Interviewer: The surface this minibinder covers, on a STAS domain-containing protein from Streptomycetaceae, is a patch of helices and loops rich in leucine and threonine, with charged residues around it.

The target sequence is: MKAETVRAGDALVCSFTGDMVLDSEPVAARALDAALVRRPALLAVDLAGVELFTCTGLNLLLAARRRALDIGIPLVLVAPSGRTLRVLELTGTAALFPVHPTVEDALRHRPLPAPRPDGG

The starting binder is: SKKKKYTEKEIEKLAKEAEKGDPEAVKKYVKAVAESDSKDNGLMAIIVLVKLVELGEKAHAKDLLKYVDKANIPEEKREKFKKKIEKYLN

A model of the two together, with the target as the first chain:
Amino acid sequence: MKAETVRAGDALVCSFTGDMVLDSEPVAARALDAALVRRPALLAVDLAGVELFTCTGLNLLLAARRRALDIGIPLVLVAPSGRTLRVLELTGTAALFPVHPTVEDALRHRPLPAPRPDGG
Amino acid sequence: SKKKKYTEKEIEKLAKEAEKGDPEAVKKYVKAVAESDSKDNGLMAIIVLVKLVELGEKAHAKDLLKYVDKANIPEEKREKFKKKIEKYLN
Repeated sequence: MKAETVRAGDALVCSFTGDMVLDSEPVAARALDAALVRRPALLAVDLAGVELFTCTGLNLLLAARRRALDIGIPLVLVAPSGRTLRVLELTGTAALFPVHPTVEDALRHRPLPAPRPDGG
Repeated sequence: SKKKKYTEKEIEKLAKEAEKGDPEAVKKYVKAVAESDSKDNGLMAIIVLVKLVELGEKAHAKDLLKYVDKANIPEEKREKFKKKIEKYLN
């Protein structure tokens, strides 16, 4: 598996190509952790090139989501395959991840880190 | 805004119900973890993945066994999950 991270404005796009299986887990986990350490305004996980998405893939996404929540970084998925979406839906985890069809769509609809006027 | 905040004890109770494999209990547990400050992602991942196998993705049972073997969970739970998954290998 190959992981590539590119900057898109104040966002990072972490793109994966190949299989998300146990042997590739360290590479994917390291790439996601490295991207989160950079504290982008948005981390987009691009799954367009992911072929096999199994239990390992789901765990990687859940772990990255937890890490992103801990440090206040929005994490979204881009272009998951129909098989990947089916796994998310069957397991009840789809509600945990915003999904976008393209990187451009994710960047257009990114949540603003608004300091809410909760004092009102 | 009006998100329900679950205590650790409430999360543990939901986890025990989800471990039984009931689909609605699993979804309830996932929602509760998502809406709380809980750090229980490892156990949640296993419960969710066991449900994936039970729903017919049995070809993934071997990968799930490997995942459970490496997971940061209590040894008692590890053994219970492994026995559960092994039923779908036979």

How do they meet?

Designer: The binder's third helix lies against target Cys55, Leu58, Val87, Leu90 and Thr91. Its second helix reaches target Gly92 and Leu96, and its fourth covers the target around Thr54 and Thr56. Nothing here rests on measured affinity, as structures and outcomes alike are predictions. Each round is compared with the parent sequence, meaning the best design so far.

Interviewer: What does Asp37→Glu/Asp63→Leu do?

Designer: It ranks worse, and the model cannot place it reliably. Binder Asp63, in the fourth helix, hydrogen-bonds to target Thr54 and Thr56, which a leucine side chain cannot do. The binder's loop residue Asp37 only grazes target Arg66, so position 63 is the likelier cause, though the changes are not separated.

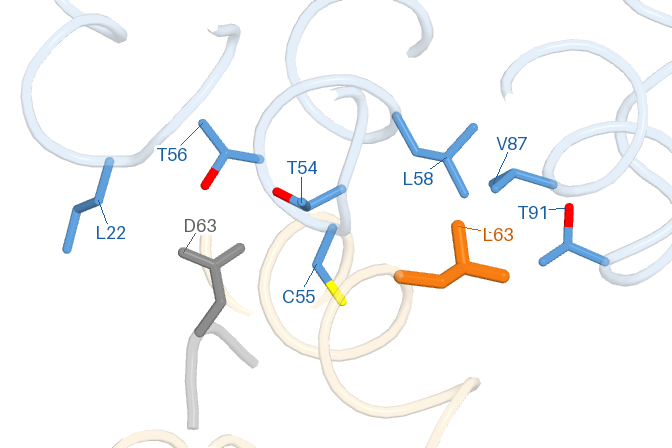
Asp63→Leu is overlaid on the parent's pose near target Thr54 and Thr56, with the old side chain gray, the new one orange and target residues blue. Here and below, any dashes link polar atoms that lie close in one sampled model; the text goes by what most predictions agree on, which may be fewer bonds.

Interviewer: And Val48→Ser/Leu55→Tyr, in the third helix?

Designer: The ranking is about the same. Serine keeps valine's contact with target Thr91 but not Thr93, while tyrosine rests on target Leu90 as leucine does. Binder Asp63 also loses a hydrogen bond to target Thr56, and binder Lys66 leaves target Leu22. The parent sequence stays.

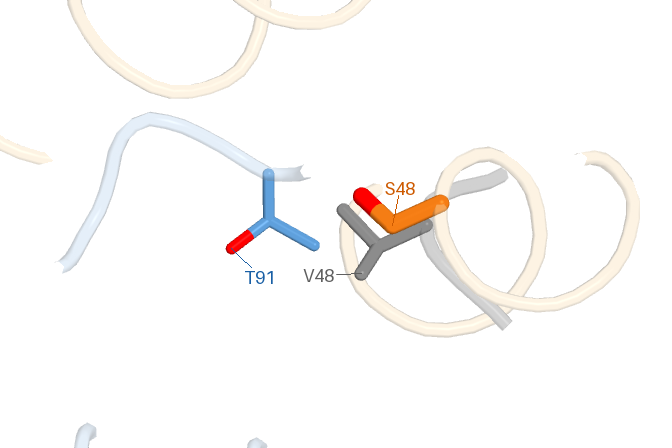
Val48→Ser is shown beside target Thr91, with the old binder laid onto the new pose.

Interviewer: How does Ala34→Met/Glu57→Asp fare?

Designer: That is a poorer predicted binder, with no dependable pose. Binder Ala34, in the second helix, brushes target Arg65 and Leu96, and the binder's loop residue Glu57 forms a salt bridge with target Arg86. Methionine might be too bulky, or aspartate too short.

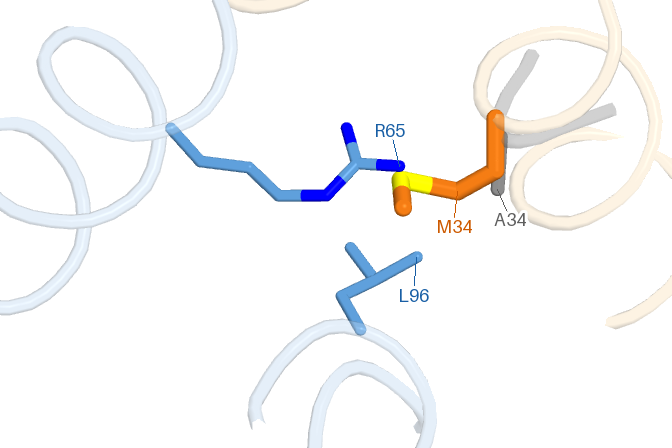
Ala34→Met is overlaid on the parent's pose near target Arg65 and Leu96.

Interviewer: What about Leu49→His?

Designer: It ranks better and becomes the parent sequence. This third-helix leucine sits against target Cys55 and Leu58. Histidine keeps both contacts, adds target Thr54 and hydrogen-bonds to the Cys55 backbone, although binder Leu55 loses contact with target Leu90. A polar side chain plausibly suits a spot bordered by backbone groups and a threonine.

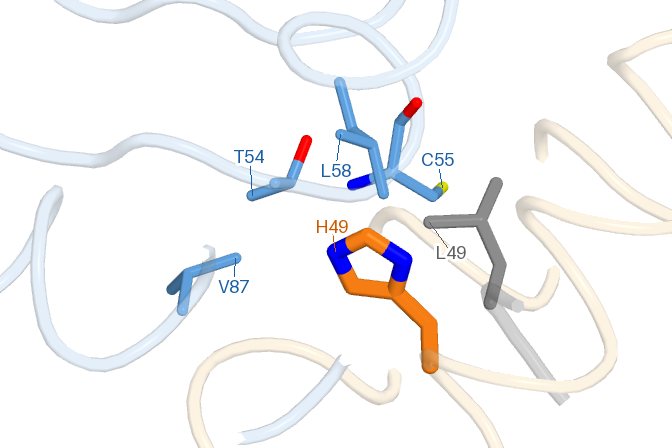
Leu49→His is shown with target Thr54, Cys55, Leu58 and Val87.

Interviewer: What happens with Gly42→Val?

Designer: The rank hardly moves, so glycine stays. Both residues, at the start of the third helix, only skim target Asn59. The added side chain apparently finds little to grip.

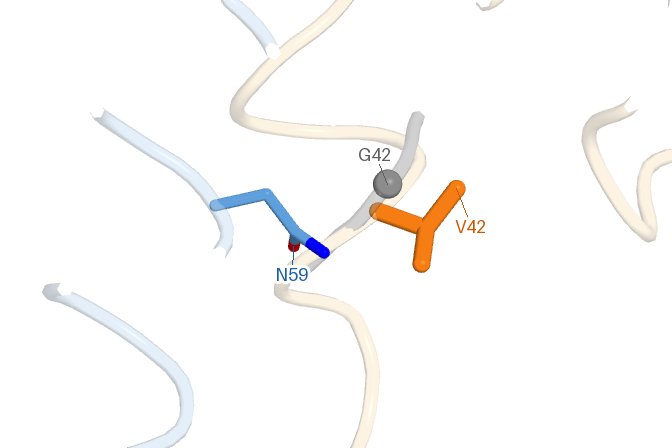
Gly42→Val is shown beside target Asn59.

Interviewer: And Ala34→Phe?

Designer: It ranks worse. In the current parent sequence, Ala34 nestles against target Leu96 and its backbone hydrogen-bonds to target Arg66. Phenylalanine merely grazes target Leu62. Binder Val30, Ser36 and Leu64 also lose their respective contacts with target Thr93, Arg66 and Cys55, suggesting that the ring pushes the surfaces apart. A shortage of room would fit the methionine round too.

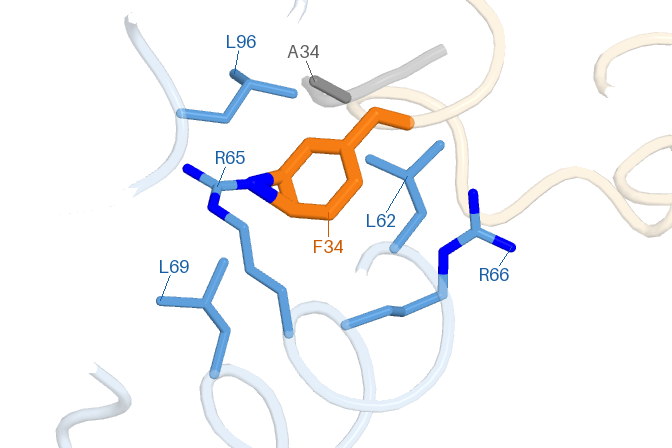
Ala34→Phe is shown among target Leu62, Arg66 and Leu96.

Interviewer: Where does Gly42→Ser/Ala45→Ser land?

Designer: Roughly level with the parent sequence, and it is not kept. In the binder's third helix, Ser45 turns alanine's faint touch on target Asn59 into a hydrogen bond, while Ser42 has no lasting contact. The new bond may only repay the cost of taking polar groups out of water.

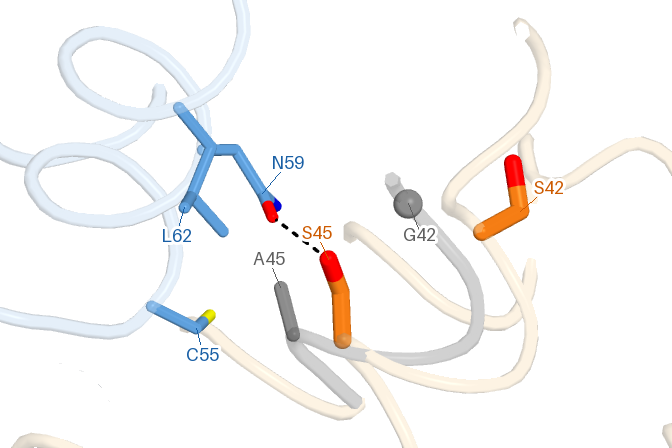
Gly42→Ser/Ala45→Ser is shown with target Cys55, Asn59 and Leu62.

Interviewer: What does Lys31→Leu/Leu55→Glu do?

Designer: It gives a better predicted binder, and both changes carry forward. Neither old residue has a steady target contact in the parent sequence. Leu31, in the binder's second helix, now brushes target Leu96, and Glu55, in its third, brushes target Leu90. Such light contacts explain little. Leucine may suit its nonpolar neighbor and glutamate the nearby target arginines, but neither can take the credit alone.

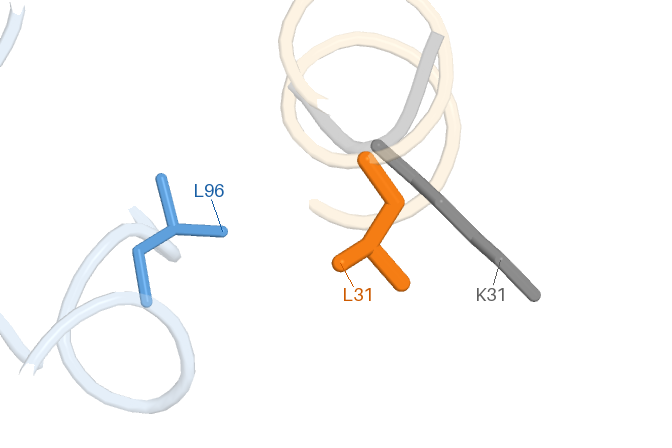
Lys31→Leu is shown beside target Leu96.

Interviewer: How about Met44→Leu/Val48→Leu?

Designer: That ranks far worse. Binder Met44 lies against target Leu62, whereas its replacement only skims target Asn59. Binder Leu48 keeps valine's contact with target Thr91 and adds Cys55, and binder Glu57 gains contact with target Arg86. Both third-helix positions remain hydrophobic, so I infer that shape matters at one or both.

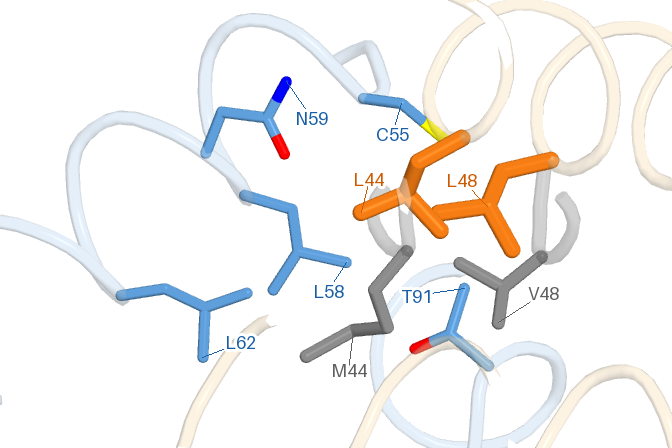
Met44→Leu/Val48→Leu is shown with target Cys55, Asn59, Leu62 and Thr91.

Interviewer: And Leu52→Ala/Glu55→Asp?

Designer: The pair makes a poorer predicted binder. Binder Leu52, in the third helix, covers target Val87 and Leu90, while alanine scarcely reaches Leu90 and Thr91. Aspartate loses glutamate's light touch on target Leu90, and the salt bridge from binder Lys66 to target Asp23 disappears. Reduced hydrophobic cover is a plausible cause, though both side chains shorten together.

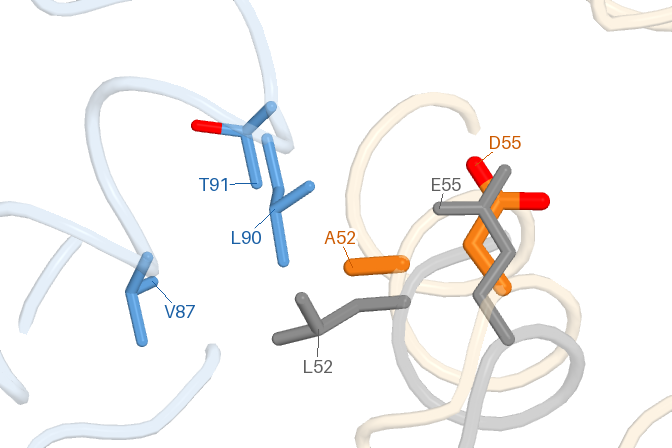
Leu52→Ala/Glu55→Asp is shown with target Val87, Leu90 and Thr91.

Interviewer: What comes of Glu57→Arg?

Designer: It ranks worse. In this parent sequence the loop glutamate pairs with target Arg83, and arginine instead puts a positive charge near target Arg86. Binder Asp63 also loses a hydrogen bond to target Thr56. Repulsion and these losses seem to outweigh a new salt bridge from binder Asp37 to target Arg66 and closer contact between binder Glu55 and target Leu90.

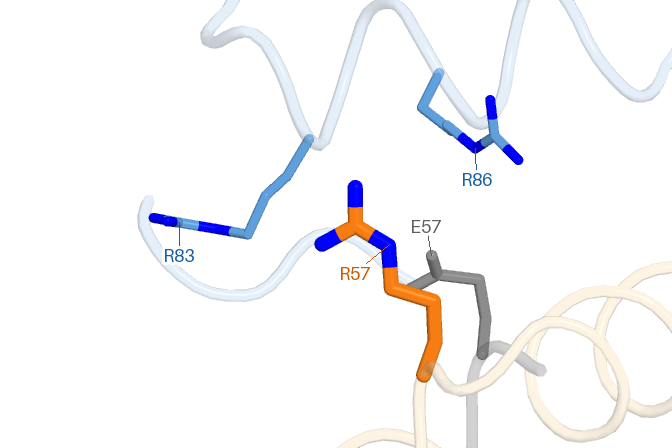
Glu57→Arg is shown near target Arg83 and Arg86.

Interviewer: How does His49→Ser compare?

Designer: It ranks about the same, and histidine stays. Serine still touches target Cys55 but gives up the backbone hydrogen bond, along with target Thr54 and Leu58. Those contacts therefore look dispensable, and histidine's advantage over leucine may owe more to polarity than to any one bond.

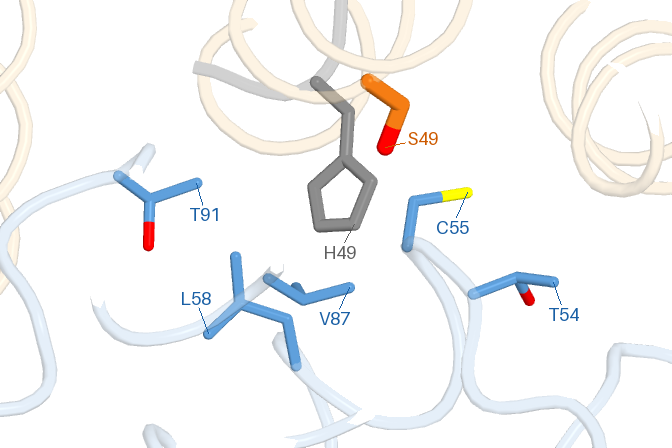
His49→Ser is shown with target Thr54, Cys55 and Leu58.

Interviewer: What about Val48→Arg/Leu52→Asp?

Designer: This is a far poorer predicted binder, and no trustworthy complex emerges. The original side chains cover target Thr91, Val87 and Leu90. Burying charges against that largely nonpolar surface would strip them of water with little in return, which probably explains the result.

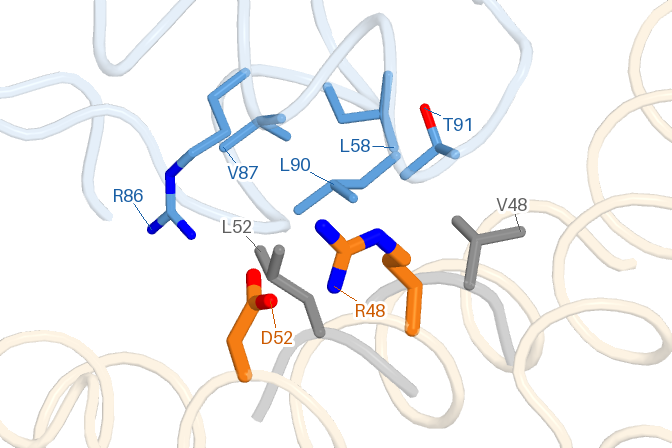
Val48→Arg/Leu52→Asp is shown with target Arg86, Val87, Leu90 and Thr91.

Interviewer: And Leu64→Gly, in the fourth helix?

Designer: It ranks far better and becomes the parent sequence. Leucine rests on target Cys55, whereas glycine makes no lasting contact. Binder Lys66 gains packing against target Asp23, and binder His49 loses its hydrogen bond to the target Cys55 backbone. These contacts don't explain so large a gain, especially as glycine usually destabilizes helices. Removing bulk may let the helix settle closer to the target.

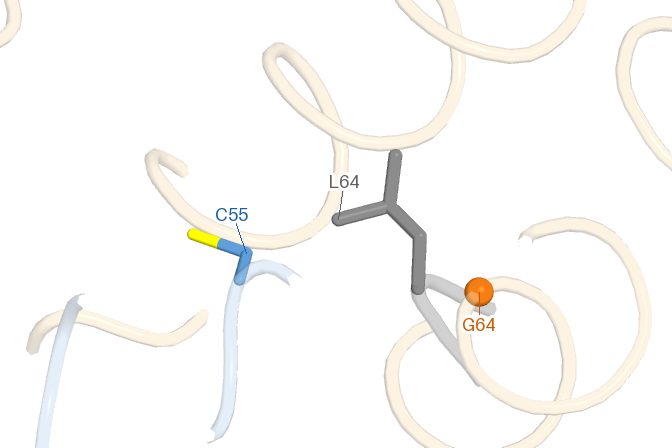
Leu64→Gly is shown beside target Cys55.

Interviewer: What happens with Glu57→Phe/Lys66→Ile?

Designer: The variant ranks far worse and cannot be placed with confidence. Binder Lys66, in the fourth helix, lies against target Asp23 and forms a salt bridge that isoleucine cannot make. Binder Glu57 now only grazes target Arg86. The lost bridge is a natural suspect, but an aromatic ring in the loop could contribute.

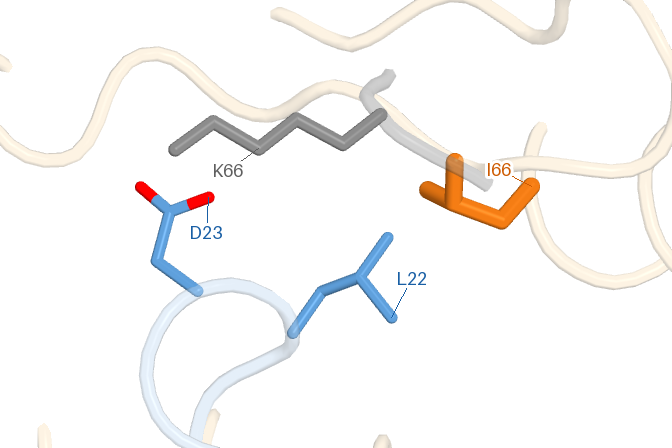
Lys66→Ile is overlaid on the parent's pose near target Leu22 and Asp23.

Interviewer: How does Lys27→Tyr fare?

Designer: It is a poorer predicted binder. This second-helix lysine lies along target Leu90, Thr91 and Gly92. Tyrosine trades Leu90 for target Thr93, which binder Leu31 stops touching, while binder Glu57 gains contact with target Arg86. A rigid ring may follow this surface less well than a flexible chain.

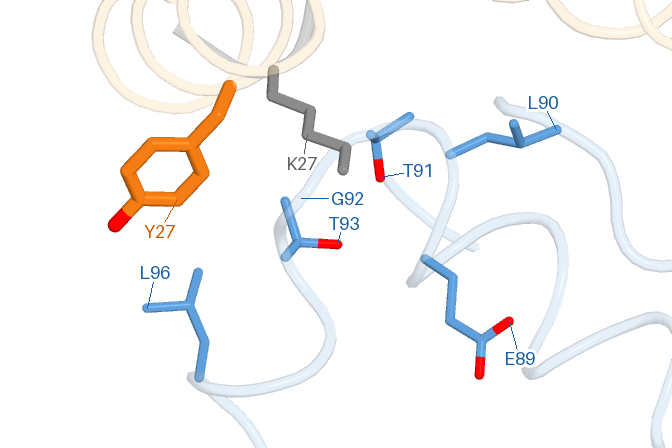
Lys27→Tyr is shown with target Leu90, Thr91, Gly92 and Thr93.

Interviewer: And Lys27→Gly?

Designer: Glycine ranks far worse. It loses target Leu90 and barely reaches Thr91 and Gly92, and binder Leu31 again leaves target Thr93. New contacts from binder Met44 to target Cys55 and binder Glu57 to target Arg86 do not compensate. This position seems to need a side chain with reach, and glycine may also loosen the helix.

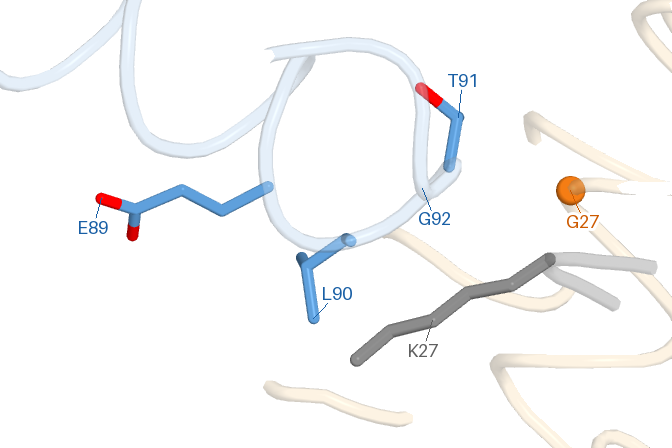
Lys27→Gly is shown with target Glu89, Leu90, Thr91 and Gly92.

Interviewer: What does His60→Trp do?

Designer: It makes a far poorer predicted binder. The fourth-helix histidine fits against target Leu52 and Thr54. Tryptophan keeps Thr54, reaches target Val87 and hydrogen-bonds to the target Phe53 backbone. However, binder Asp63 loses a hydrogen bond to target Thr56, and binder Lys51 and Lys66 lose packing against target Leu90 and Asp23, respectively. The larger ring appears to gain its contacts by disturbing others.

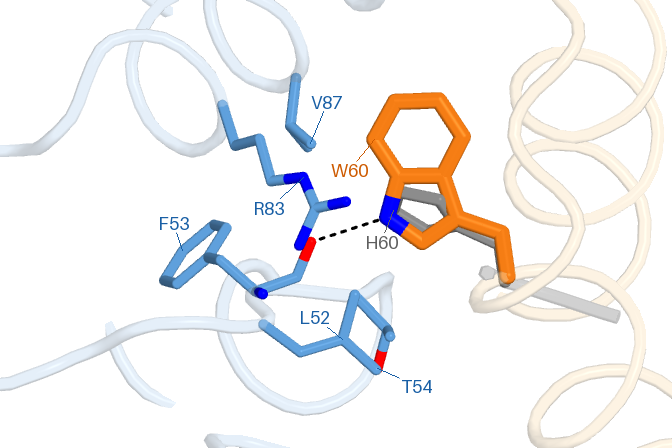
His60→Trp is shown with target Leu52, Phe53, Thr54 and Val87.

Interviewer: What about Lys27→Glu?

Designer: It ranks worse. Glutamate keeps target Thr91 and Gly92 but loses Leu90, as tyrosine and glycine do. That shared loss suggests that lysine's reach matters. Its charge may also suit nearby target Glu89, although no salt bridge is modelled there.

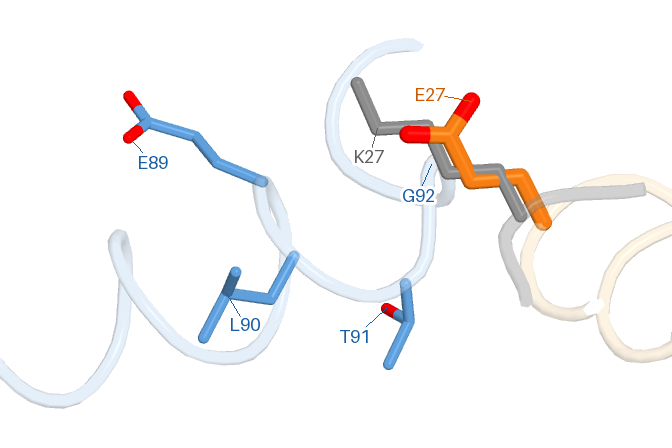
Lys27→Glu is shown with target Glu89, Leu90, Thr91 and Gly92.

Interviewer: Which design is best overall?

Designer: The one carrying Lys31→Leu/Leu49→His/Leu55→Glu/Leu64→Gly, which ranks far better than the start and has a confidently predicted interface. In it, binder Leu31 rests on target Gly92, Thr93 and Leu96, and binder Glu55 forms a salt bridge with target Arg86.

Its sequence is: SKKKKYTEKEIEKLAKEAEKGDPEAVKKYVLAVAESDSKDNGLMAIIVHVKLVEEGEKAHAKDGLKYVDKANIPEEKREKFKKKIEKYLN

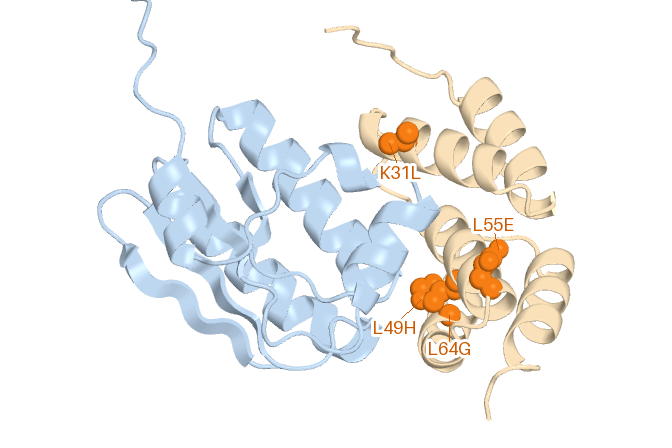
The whole final complex is shown with the target pale blue, the binder pale orange and the side chains that differ from the start as orange spheres.

Interviewer: So what does this target want from a binder?

Designer: The predictions favor well-fitted hydrophobic side chains on the third helix, with binder Val48 and Leu52 covering target Cys55, Val87, Leu90 and Thr91, and Met44 retained beside them. On the second helix, they favor a long lysine at 27 and a small alanine at 34. On the fourth, they favor His60 against target Thr54, Asp63 bonding to target Thr54 and Thr56, Lys66 pairing with target Asp23, and glycine over leucine at 64. Binder position 49 suits histidine or serine, and binder Leu31 and Glu55 help as a pair.

They disfavor large rings at binder positions 34 and 60, trading Lys27 for tyrosine, glutamate or glycine, and a positive charge at 57 near the target's arginines. On the less certain evidence of paired changes, they also argue against making 63 or 66 nonpolar, shrinking 52, or putting charges at 48 and 52.